# Fitting an antibody to acylphosphatase

This site on acylphosphatase mixes charged side chains, hydrophobic helix surfaces and exposed loop backbone. A binder must cover the nonpolar patches while compensating polar groups for the water it displaces.

Target sequence: MTAGESKESGLKRVSVRYEGRVQGVGFRYTAIEVAAGFAVTGFVRNEPDGSVTLVAEGAEKDLVALLHAVRSTHLGRYITRDMCSWSVGTGEFAGFGVKHAW

Starting antibody Fv: VH: QITLKESGPTLVKPTQTLTLTCTFSGFSLGVRVGLVSWIRQPPGKALEWLASILSKGTKFNNPSLKSRLTVTKDTSKNQVVLTMTNMDPVDTATYYCARTDLGYGLPEALAIWGQGTLVTVSS VL: DIQMTQSPSSLSTSVGDRVTITCRASQDVLKDLAWYQQKPGKAPKLLIYAADKLQSGVASRFSGSGSGTDFTFTISSLQPEDVATYFCQQDQDVPWTFGQGTKLEIK

Co-folded model of the target and the binder:
């Protein structure tokens, strides 16, 4: 498989903004442990406005499954809105963890 | 009541490998969320985070010590284990295990600490 | 790495006085900051998390404020049992880092 073909056809990115009572409830660590069950990379971080951002890369099926799994944990009752944005993956992440806000 | 206790050698020679065990008591395994961390404090100095492990085995290591550190857990024994290779006199410190509180909706900071164990590295 | 700088390094004051300790982060840590109390020979005790939230079971004379890079820890009325070293810690990004501490004494 050529590197260009494999990367473009398979790797996706999803960026999710979670709103609600989502900070201080163990969101980051729950999301990281959920993500460990999928072939995904990325990060989760708290935002200044009280929201939580999750960015993940992987195959689309794994990303869709990841987002469903996060919603299905106890976090689901704390989330009032989630907003997704999809793009082509870059391969920039080595694992899934906590990220410093830029 | 939830308690953590560090155990392992108190004296280690330079170049040896340190193995410390954190044993949990006073709660049932099954907490879905939680972070267990190893923290050290050289005498009279600031605390330094070493490594952490989550309930399902996801790990974080301090990049400055990454090649020297291994953190593992054994849920059947209620234990988290730190291994640190190639010990040096500068690694002399009190070593603590600590964790976030149990459950969700609770603080993400390190609410529960062991008493600590002093590890001296000398010839 | 995010460096945490505390001031003052030590402080001596009287019972009943208001105590203020500051912590500055070298990078934006939002509100991902905790304050710990440590007495000699003991493990740290969590007092404040998420910059300004009081840990369960901690006296209400302790408080925290701030966001971004500048944080303040306050004891509204110093008590004899508050003699300790106080540390800030950021948990925004790895490595999680601690301040050097502020030693608080009663004169």
């Amino acid at each position: 498989m050529t590197a260009g073909e494999s990367k473009e056809s398979g790797l996706k990115r999803v960026s999710v903004r979670y709103e609600g009572r989502v900070q201080g409830v163990g969101f980051r660590y729950t999301a990281i442990e959920v993500a460990a069950g999928f072939a995904v990379t990325g990060f989760v971080r708290n935002e200044p406005d009280g929201s939580v951002t999750l960015v993940a890369e992987g195959a689309e099926k794994d990303l869709v499954a990841l987002l469903h799994a996060v919603r299905s944990t106890h976090l689901g009752r704390y989330i009032t809105r989630d907003m997704c944005s999809w793009s082509v993956g870059t391969g920039e992440f080595a694992g899934f963890g906590v990220k410093h806000a830029w | 009541q939830i308690t953590l206790k560090e155990s392992g050698p108190t004296l280690v020679k330079p170049t040896q490998t340190l193995t410390l065990t954190c044993t949990f008591s006073g709660f049932s395994l099954g907490v879905r969320v939680g972070l267990v961390s190893w923290i050290r404090q050289p005498p009279g100095k600031a605390l330094e985070w070493l490594a952490s492990i989550l309930s399902k085995g996801t790990k974080f290591n301090n990049p400055s010590l990454k090649s020297r550190l291994t953190v593992t857990k054994d849920t059947s024994k209620n234990q988290v284990v730190l291994t640190m290779t190639n010990m040096d006199p500068v690694d002399t410190a009190t070593y603590y295990c600590a964790r976030t509180d149990l459950g969700y909706g609770l603080p993400e900071a390190l609410a529960i600490w062991g008493q600590g164990t002093l590890v001296t590295v000398s010839s | 790495d995010i460096q945490m700088t505390q001031s003052p390094s030590s402080l001596s004051t009287s019972v009943g006085d208001r105590v203020t300790i500051t912590c500055r982060a070298s990078q934006d840590v939002l509100k991902d900051l905790a304050w710990y109390q440590q007495k000699p020979g003991k493990a740290p005790k969590l007092l404040i998390y998420a910059a300004d939230k009081l840990q369960s079971g901690v006296a209400s004379r302790f408080s925290g404020s701030g966001s971004g890079t500048d944080f303040t820890f306050t004891i509204s009325s110093l008590q004899p049992e508050d003699v300790a070293t106080y540390f800030c810690q950021q948990d925004q990004d790895v490595p999680w880092t601690f301040g050097q501490g502020t030693k608080l004494e009663i004169k």

Numbering runs sequentially along each chain rather than following an antibody convention. All structures and outcomes here are computed, not measured. Each mutant is compared with the working design, the best so far.

## Heavy-chain Tyr104→Thr

Problem: Could Tyr104→Thr weaken the interaction with the target?

Solution: Unlikely; predicted binding stays similar. In CDR-H3, tyrosine rests against target His74 and Arg77, whereas threonine only grazes target Tyr78. The ring apparently adds little, but with no gain from replacing it, Tyr104 stays.

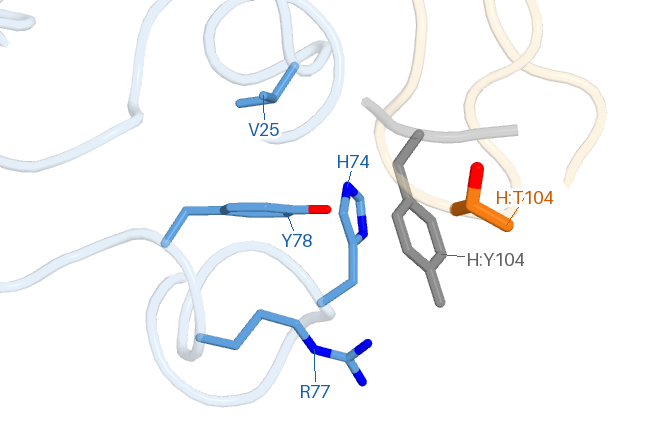
Heavy-chain Tyr104→Thr, with the old side chain gray, the new one orange, and target Val25, His74, Arg77 and Tyr78 blue. In every panel, a dashed line is a polar contact in that particular model; the discussion ignores those that don't recur across predictions.

## Heavy-chain Glu108→Gln

Problem: True or false: the Glu108→Gln mutant would outperform the working design.

Solution: False; it is predicted to fall far behind. This CDR-H3 glutamate forms a salt bridge with target Arg28 and hydrogen-bonds to the target backbone at Gly26 and Phe27. Glutamine, similarly shaped but neutral, yields no reliable binding pose, suggesting that the charge matters.

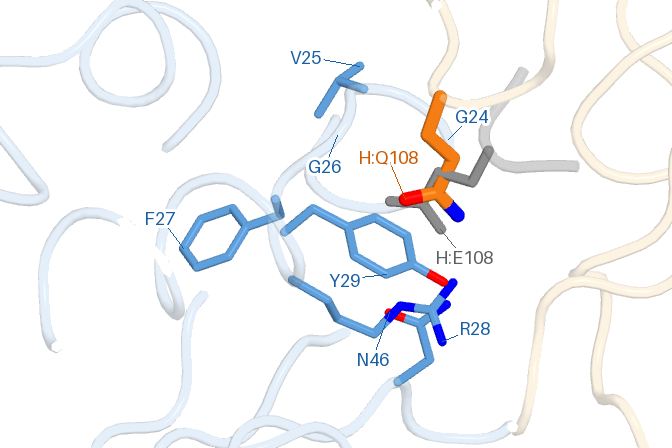
Heavy-chain Glu108→Gln with target Gly24 through Tyr29 and Asn46.

## Heavy-chain Leu54→Asp

Problem: A quick check on Leu54→Asp: gain, loss, or wash?

Solution: A large predicted loss. In CDR-H2, leucine nestles against Tyr29, Ile32 and Glu33 on a target helix. The mutant cannot be placed confidently, plausibly because aspartate removes hydrophobic surface and brings negative charge near that glutamate.

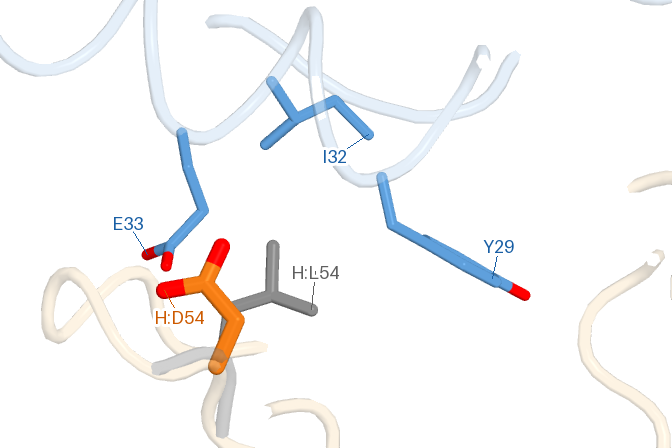
Heavy-chain Leu54→Asp, overlaid on the earlier pose, with target Tyr29, Ile32 and Glu33.

## Heavy-chain Glu108→Tyr

Problem: After Glu108→Tyr, does the antibody attach better?

Solution: No, it is expected to attach far less well. No dependable pose emerges. A bulky, neutral ring cannot reproduce the salt bridge to target Arg28 and may crowd the adjoining loop.

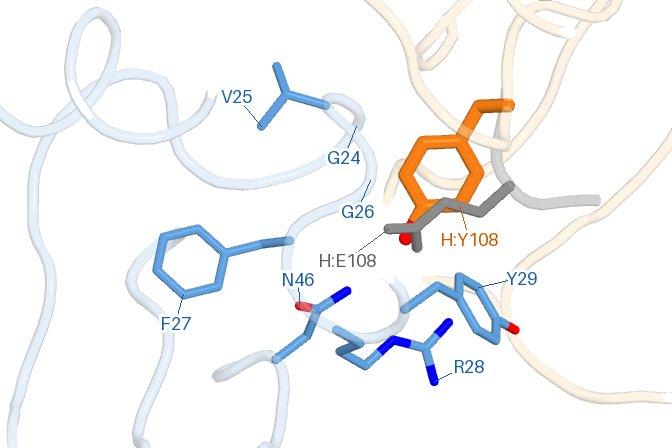
Heavy-chain Glu108→Tyr with target Gly24 through Tyr29 and Asn46.

## Light-chain Val94→Leu

Problem: Does Val94→Leu represent an improvement in binding?

Solution: Yes, a large predicted improvement, and it joins the working design. Neither side chain at this CDR-L3 position touches the target consistently, so direct contacts do not explain the result.

Elsewhere, target Tyr29 gains packing from heavy-chain Leu102 and a hydrogen bond from light-chain Trp96. Heavy-chain Tyr104 loses contact with target His74, and heavy-chain Glu108 loses its bond to the backbone of target Phe27. The larger leucine may act indirectly by adjusting neighboring loops.

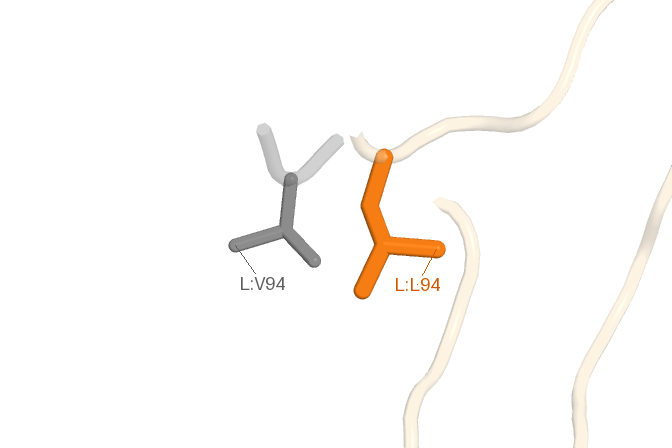
Light-chain Val94→Leu, with no target residue close enough to draw.

## Heavy-chain Glu108→Asp

Problem: Make a call on Glu108→Asp: keep, cut, or indifferent?

Solution: Cut; predicted binding worsens. Aspartate retains the salt bridge to target Arg28 but loses hydrogen bonds to the target backbone at Gly24 and Gly26, along with packing against Gly26 and Tyr29. Being one methylene shorter, it probably cannot satisfy both the arginine and the loop.

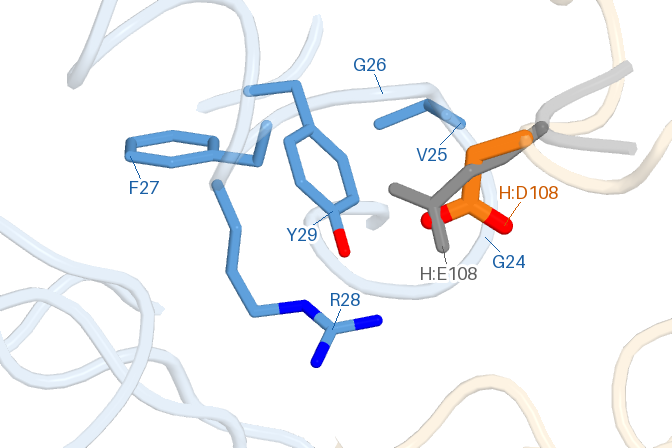
Heavy-chain Glu108→Asp with target Gly24 through Tyr29.

## Heavy-chain Thr58→Asp

Problem: Could Thr58→Asp weaken the interaction?

Solution: Yes, it is predicted to weaken it greatly. Threonine in CDR-H2 lies against target Ile32. The mutant adopts a different pose, with aspartate just brushing target Gly20 and Arg21. A carboxylate probably suits the original hydrophobic neighbor poorly.

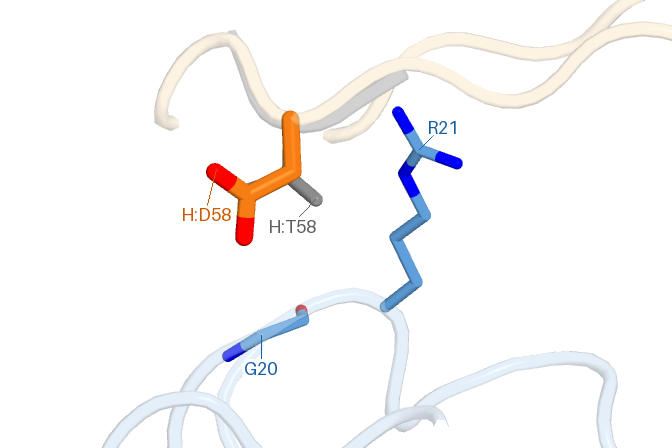
Heavy-chain Thr58→Asp, with the old binder overlaid on the new pose beside target Gly20 and Arg21.

## Light-chain Leu30→Asn

Problem: True or false: the Leu30→Asn mutant would bind better than the working design.

Solution: False; it is expected to underperform. In CDR-L1, leucine covers target Asn46, Glu47 and Pro48. Asparagine still touches the proline and hydrogen-bonds to the backbone of the other two. These bonds may not repay the lost packing and the cost of shedding water.

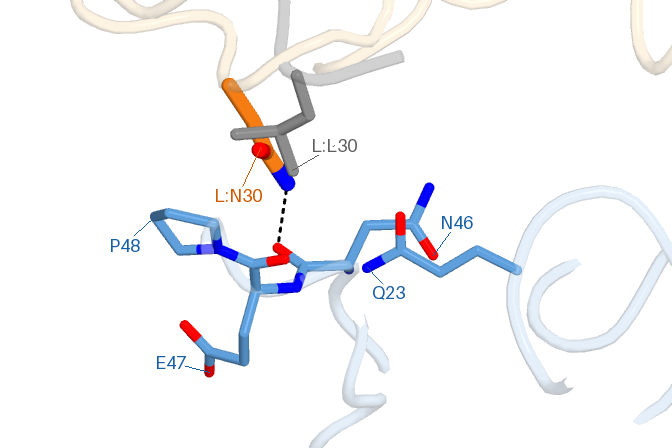
Light-chain Leu30→Asn with target Gln23, Asn46, Glu47 and Pro48.

## Heavy-chain Glu108→Arg

Problem: Is Glu108→Arg a gain, a loss, or a wash?

Solution: A large computed loss. No convincing complex forms in the prediction. Reversing the charge presumably turns attraction to target Arg28 into repulsion.

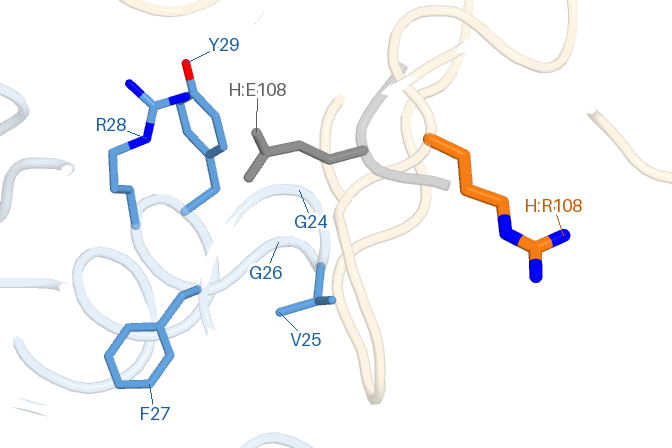
Heavy-chain Glu108→Arg, overlaid on the earlier pose, with target Gly24 through Tyr29.

## Heavy-chain Glu108→Asn

Problem: Would you say the antibody attaches better after Glu108→Asn?

Solution: No, predicted attachment is far weaker. The pose becomes uncertain. Asparagine lacks both the charge that pairs with target Arg28 and glutamate's reach, which may explain why it fares worse than aspartate.

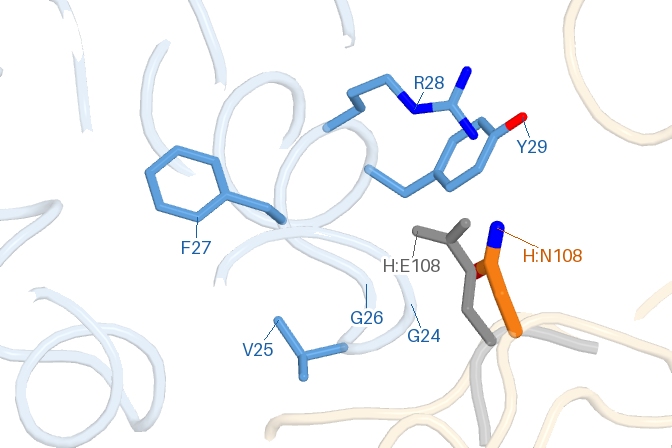
Heavy-chain Glu108→Asn with target Gly24 through Tyr29.

## Light-chain Leu30→Arg

Problem: Is the Leu30→Arg mutant an improvement?

Solution: No, it is a large predicted regression. Arginine gains a salt bridge with target Glu47 but gives up packing against target Asn46 and approaches the positive target Arg45. Heavy-chain Glu108 also loses packing against target Gly26 and Tyr29. Repulsion and a disturbed fit plausibly outweigh the new ion pair.

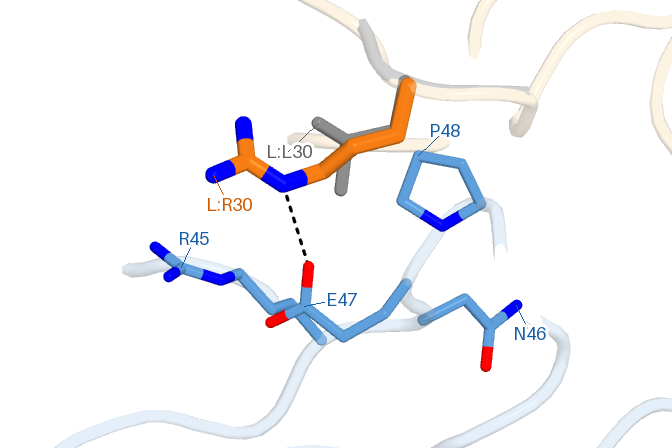
Light-chain Leu30→Arg, with the old binder overlaid on the new pose beside target Arg45 through Pro48.

## Heavy-chain Gly105→Tyr

Problem: What is the call on Gly105→Tyr: keep, cut, or indifferent?

Solution: Cut; modelled binding worsens sharply. The backbone of this CDR-H3 glycine hydrogen-bonds to target Tyr78. Tyrosine trades that bond for packing against target Arg21 and Tyr78, while heavy-chain Leu102 loses contact with target Tyr29. The loop may need glycine's small size or backbone freedom.

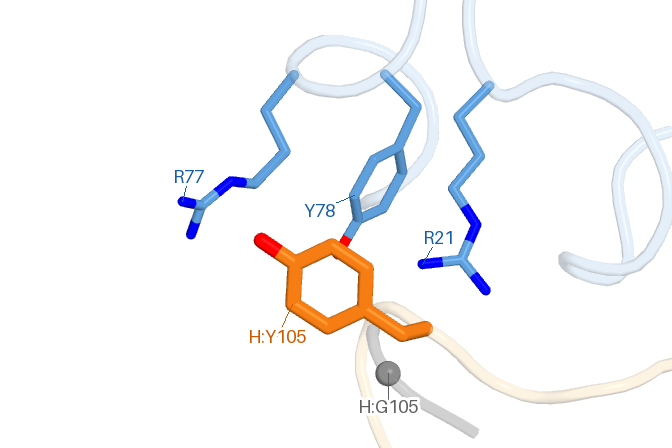
Heavy-chain Gly105→Tyr with target Arg21, Arg77 and Tyr78.

## Heavy-chain Tyr104→Asp

Problem: Could Tyr104→Asp weaken the interaction?

Solution: Unlikely; it is predicted to strengthen it, and the working design adopts it. Tyrosine at this stage simply leans on target Arg77 and Tyr78. Aspartate forms a salt bridge with that arginine, hydrogen-bonds to target Tyr78, and fits against target His74 and Tyr78. Since neutral threonine makes little difference in the starting design, complementary charge is a likelier cause than smaller size.

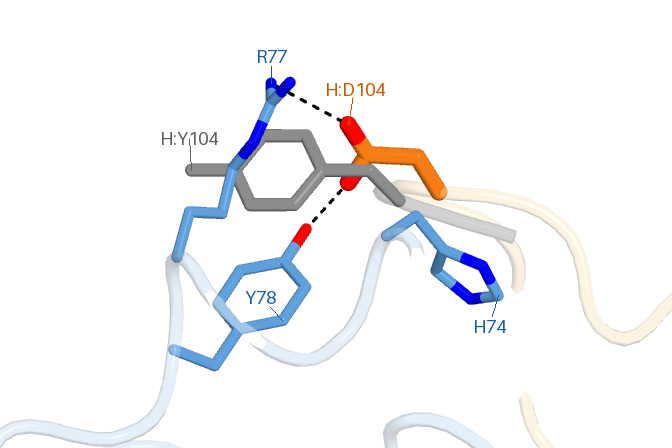
Heavy-chain Tyr104→Asp with target His74, Arg77 and Tyr78.

## Heavy-chain Thr58→Asp alongside Asp104

Problem: True or false: Thr58→Asp would outperform the updated working design.

Solution: False; predicted binding is far poorer. Aspartate keeps threonine's contact with target Ile32, but the pose shifts. Heavy-chain Leu54 and Phe60 lose packing against target Glu33 and Tyr29, respectively, and heavy-chain Leu102 loses its backbone hydrogen bond to target His74. Negative charge seems unwelcome here in either background.

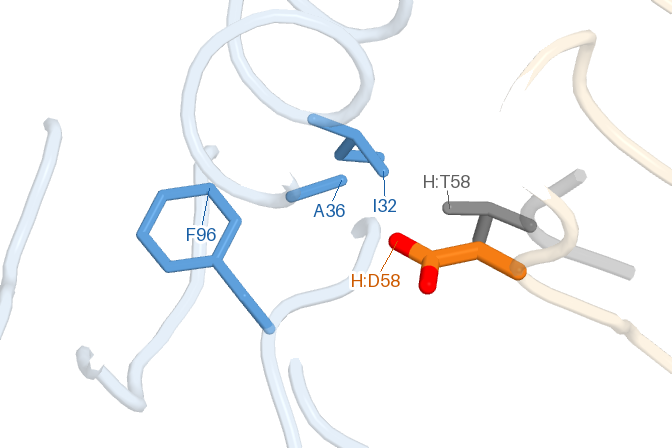
Heavy-chain Thr58→Asp with target Ile32, Ala36 and Phe96.

## Heavy-chain Thr58→Trp

Problem: A quick check on Thr58→Trp: gain, loss, or wash?

Solution: A large predicted loss. Tryptophan reaches beyond target Ile32 to touch Ala36 and Gly95 as well, and light-chain Asp32 gains a salt bridge with target Arg28. These added contacts do not explain the decline. Together with the aspartate results, it suggests a preference for a small, uncharged residue.

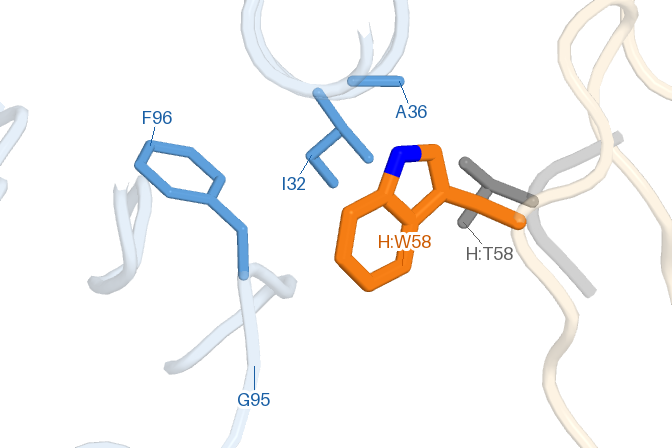
Heavy-chain Thr58→Trp with target Ile32, Ala36, Gly95 and Phe96.

## Light-chain Asp91→Met

Problem: After Asp91→Met, does the antibody attach better than before?

Solution: No, it is expected to attach less well. Either residue at this CDR-L3 position hydrogen-bonds through its backbone to target Arg28. In the mutant, light-chain Lys53 comes near the like-charged target Arg21. That repulsion, or the removal of negative charge near target Arg28, may contribute.

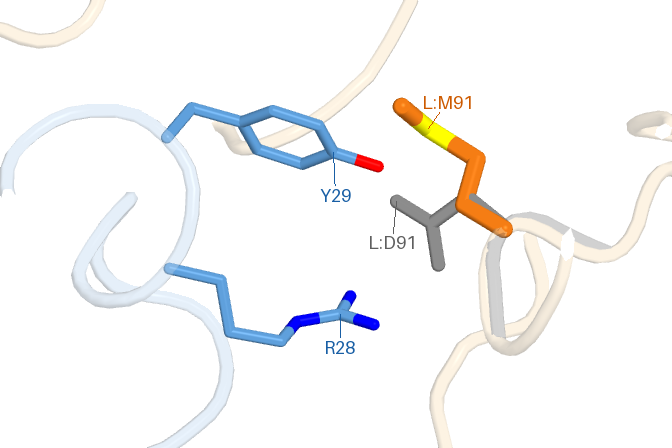
Light-chain Asp91→Met with target Arg28 and Tyr29.

## Light-chain Asp91→Trp

Problem: Does Asp91→Trp improve binding?

Solution: No, it is a predicted regression. Tryptophan preserves the backbone bond to target Arg28 and adds packing against target Tyr29. Other contacts appear elsewhere, although heavy-chain Val33 loses target Glu33. The contacts offer no clear cause, but both methionine and tryptophan replace a compact acid with neutral bulk.

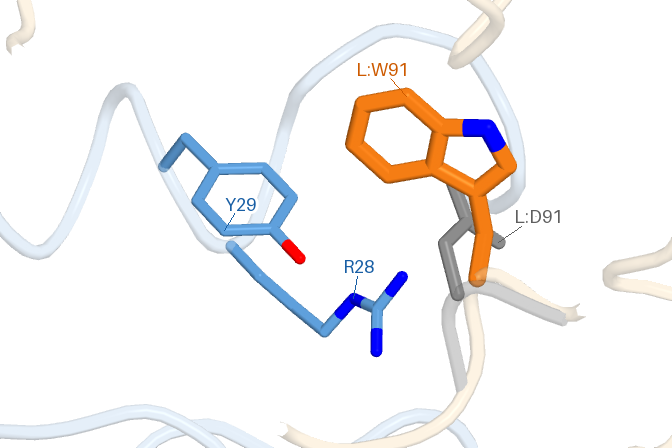
Light-chain Asp91→Trp with target Arg28 and Tyr29.

## What this target wants from a binder

The best design carries light-chain Val94→Leu and heavy-chain Tyr104→Asp. It is predicted to bind far better than the start, with moderate confidence in the modelled interface.

Final sequence: VH: QITLKESGPTLVKPTQTLTLTCTFSGFSLGVRVGLVSWIRQPPGKALEWLASILSKGTKFNNPSLKSRLTVTKDTSKNQVVLTMTNMDPVDTATYYCARTDLGDGLPEALAIWGQGTLVTVSS VL: DIQMTQSPSSLSTSVGDRVTITCRASQDVLKDLAWYQQKPGKAPKLLIYAADKLQSGVASRFSGSGSGTDFTFTISSLQPEDVATYFCQQDQDLPWTFGQGTKLEIK

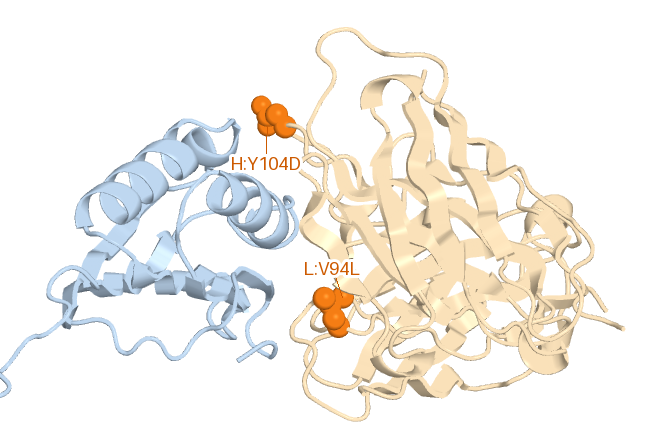
The final complex, with the target pale blue, the binder pale orange and the side chains that differ from the start as orange spheres.

The predictions favor acids facing target Arg28 and Arg77: glutamate at heavy-chain 108, where both charge and length appear important, and aspartate at heavy-chain 104. Along the target helix around Ile32, they favor hydrophobic heavy-chain Leu54 and small, neutral Thr58. In the light chain, they favor Leu30 against target Asn46 through Pro48, compact acidic Asp91, and Leu94, which may support the interface indirectly.

They disfavor acids at heavy-chain 54 or 58, large rings replacing heavy-chain Thr58 or Gly105, polar or positive residues at light-chain 30, neutral bulk at light-chain 91, and every tested replacement of heavy-chain Glu108.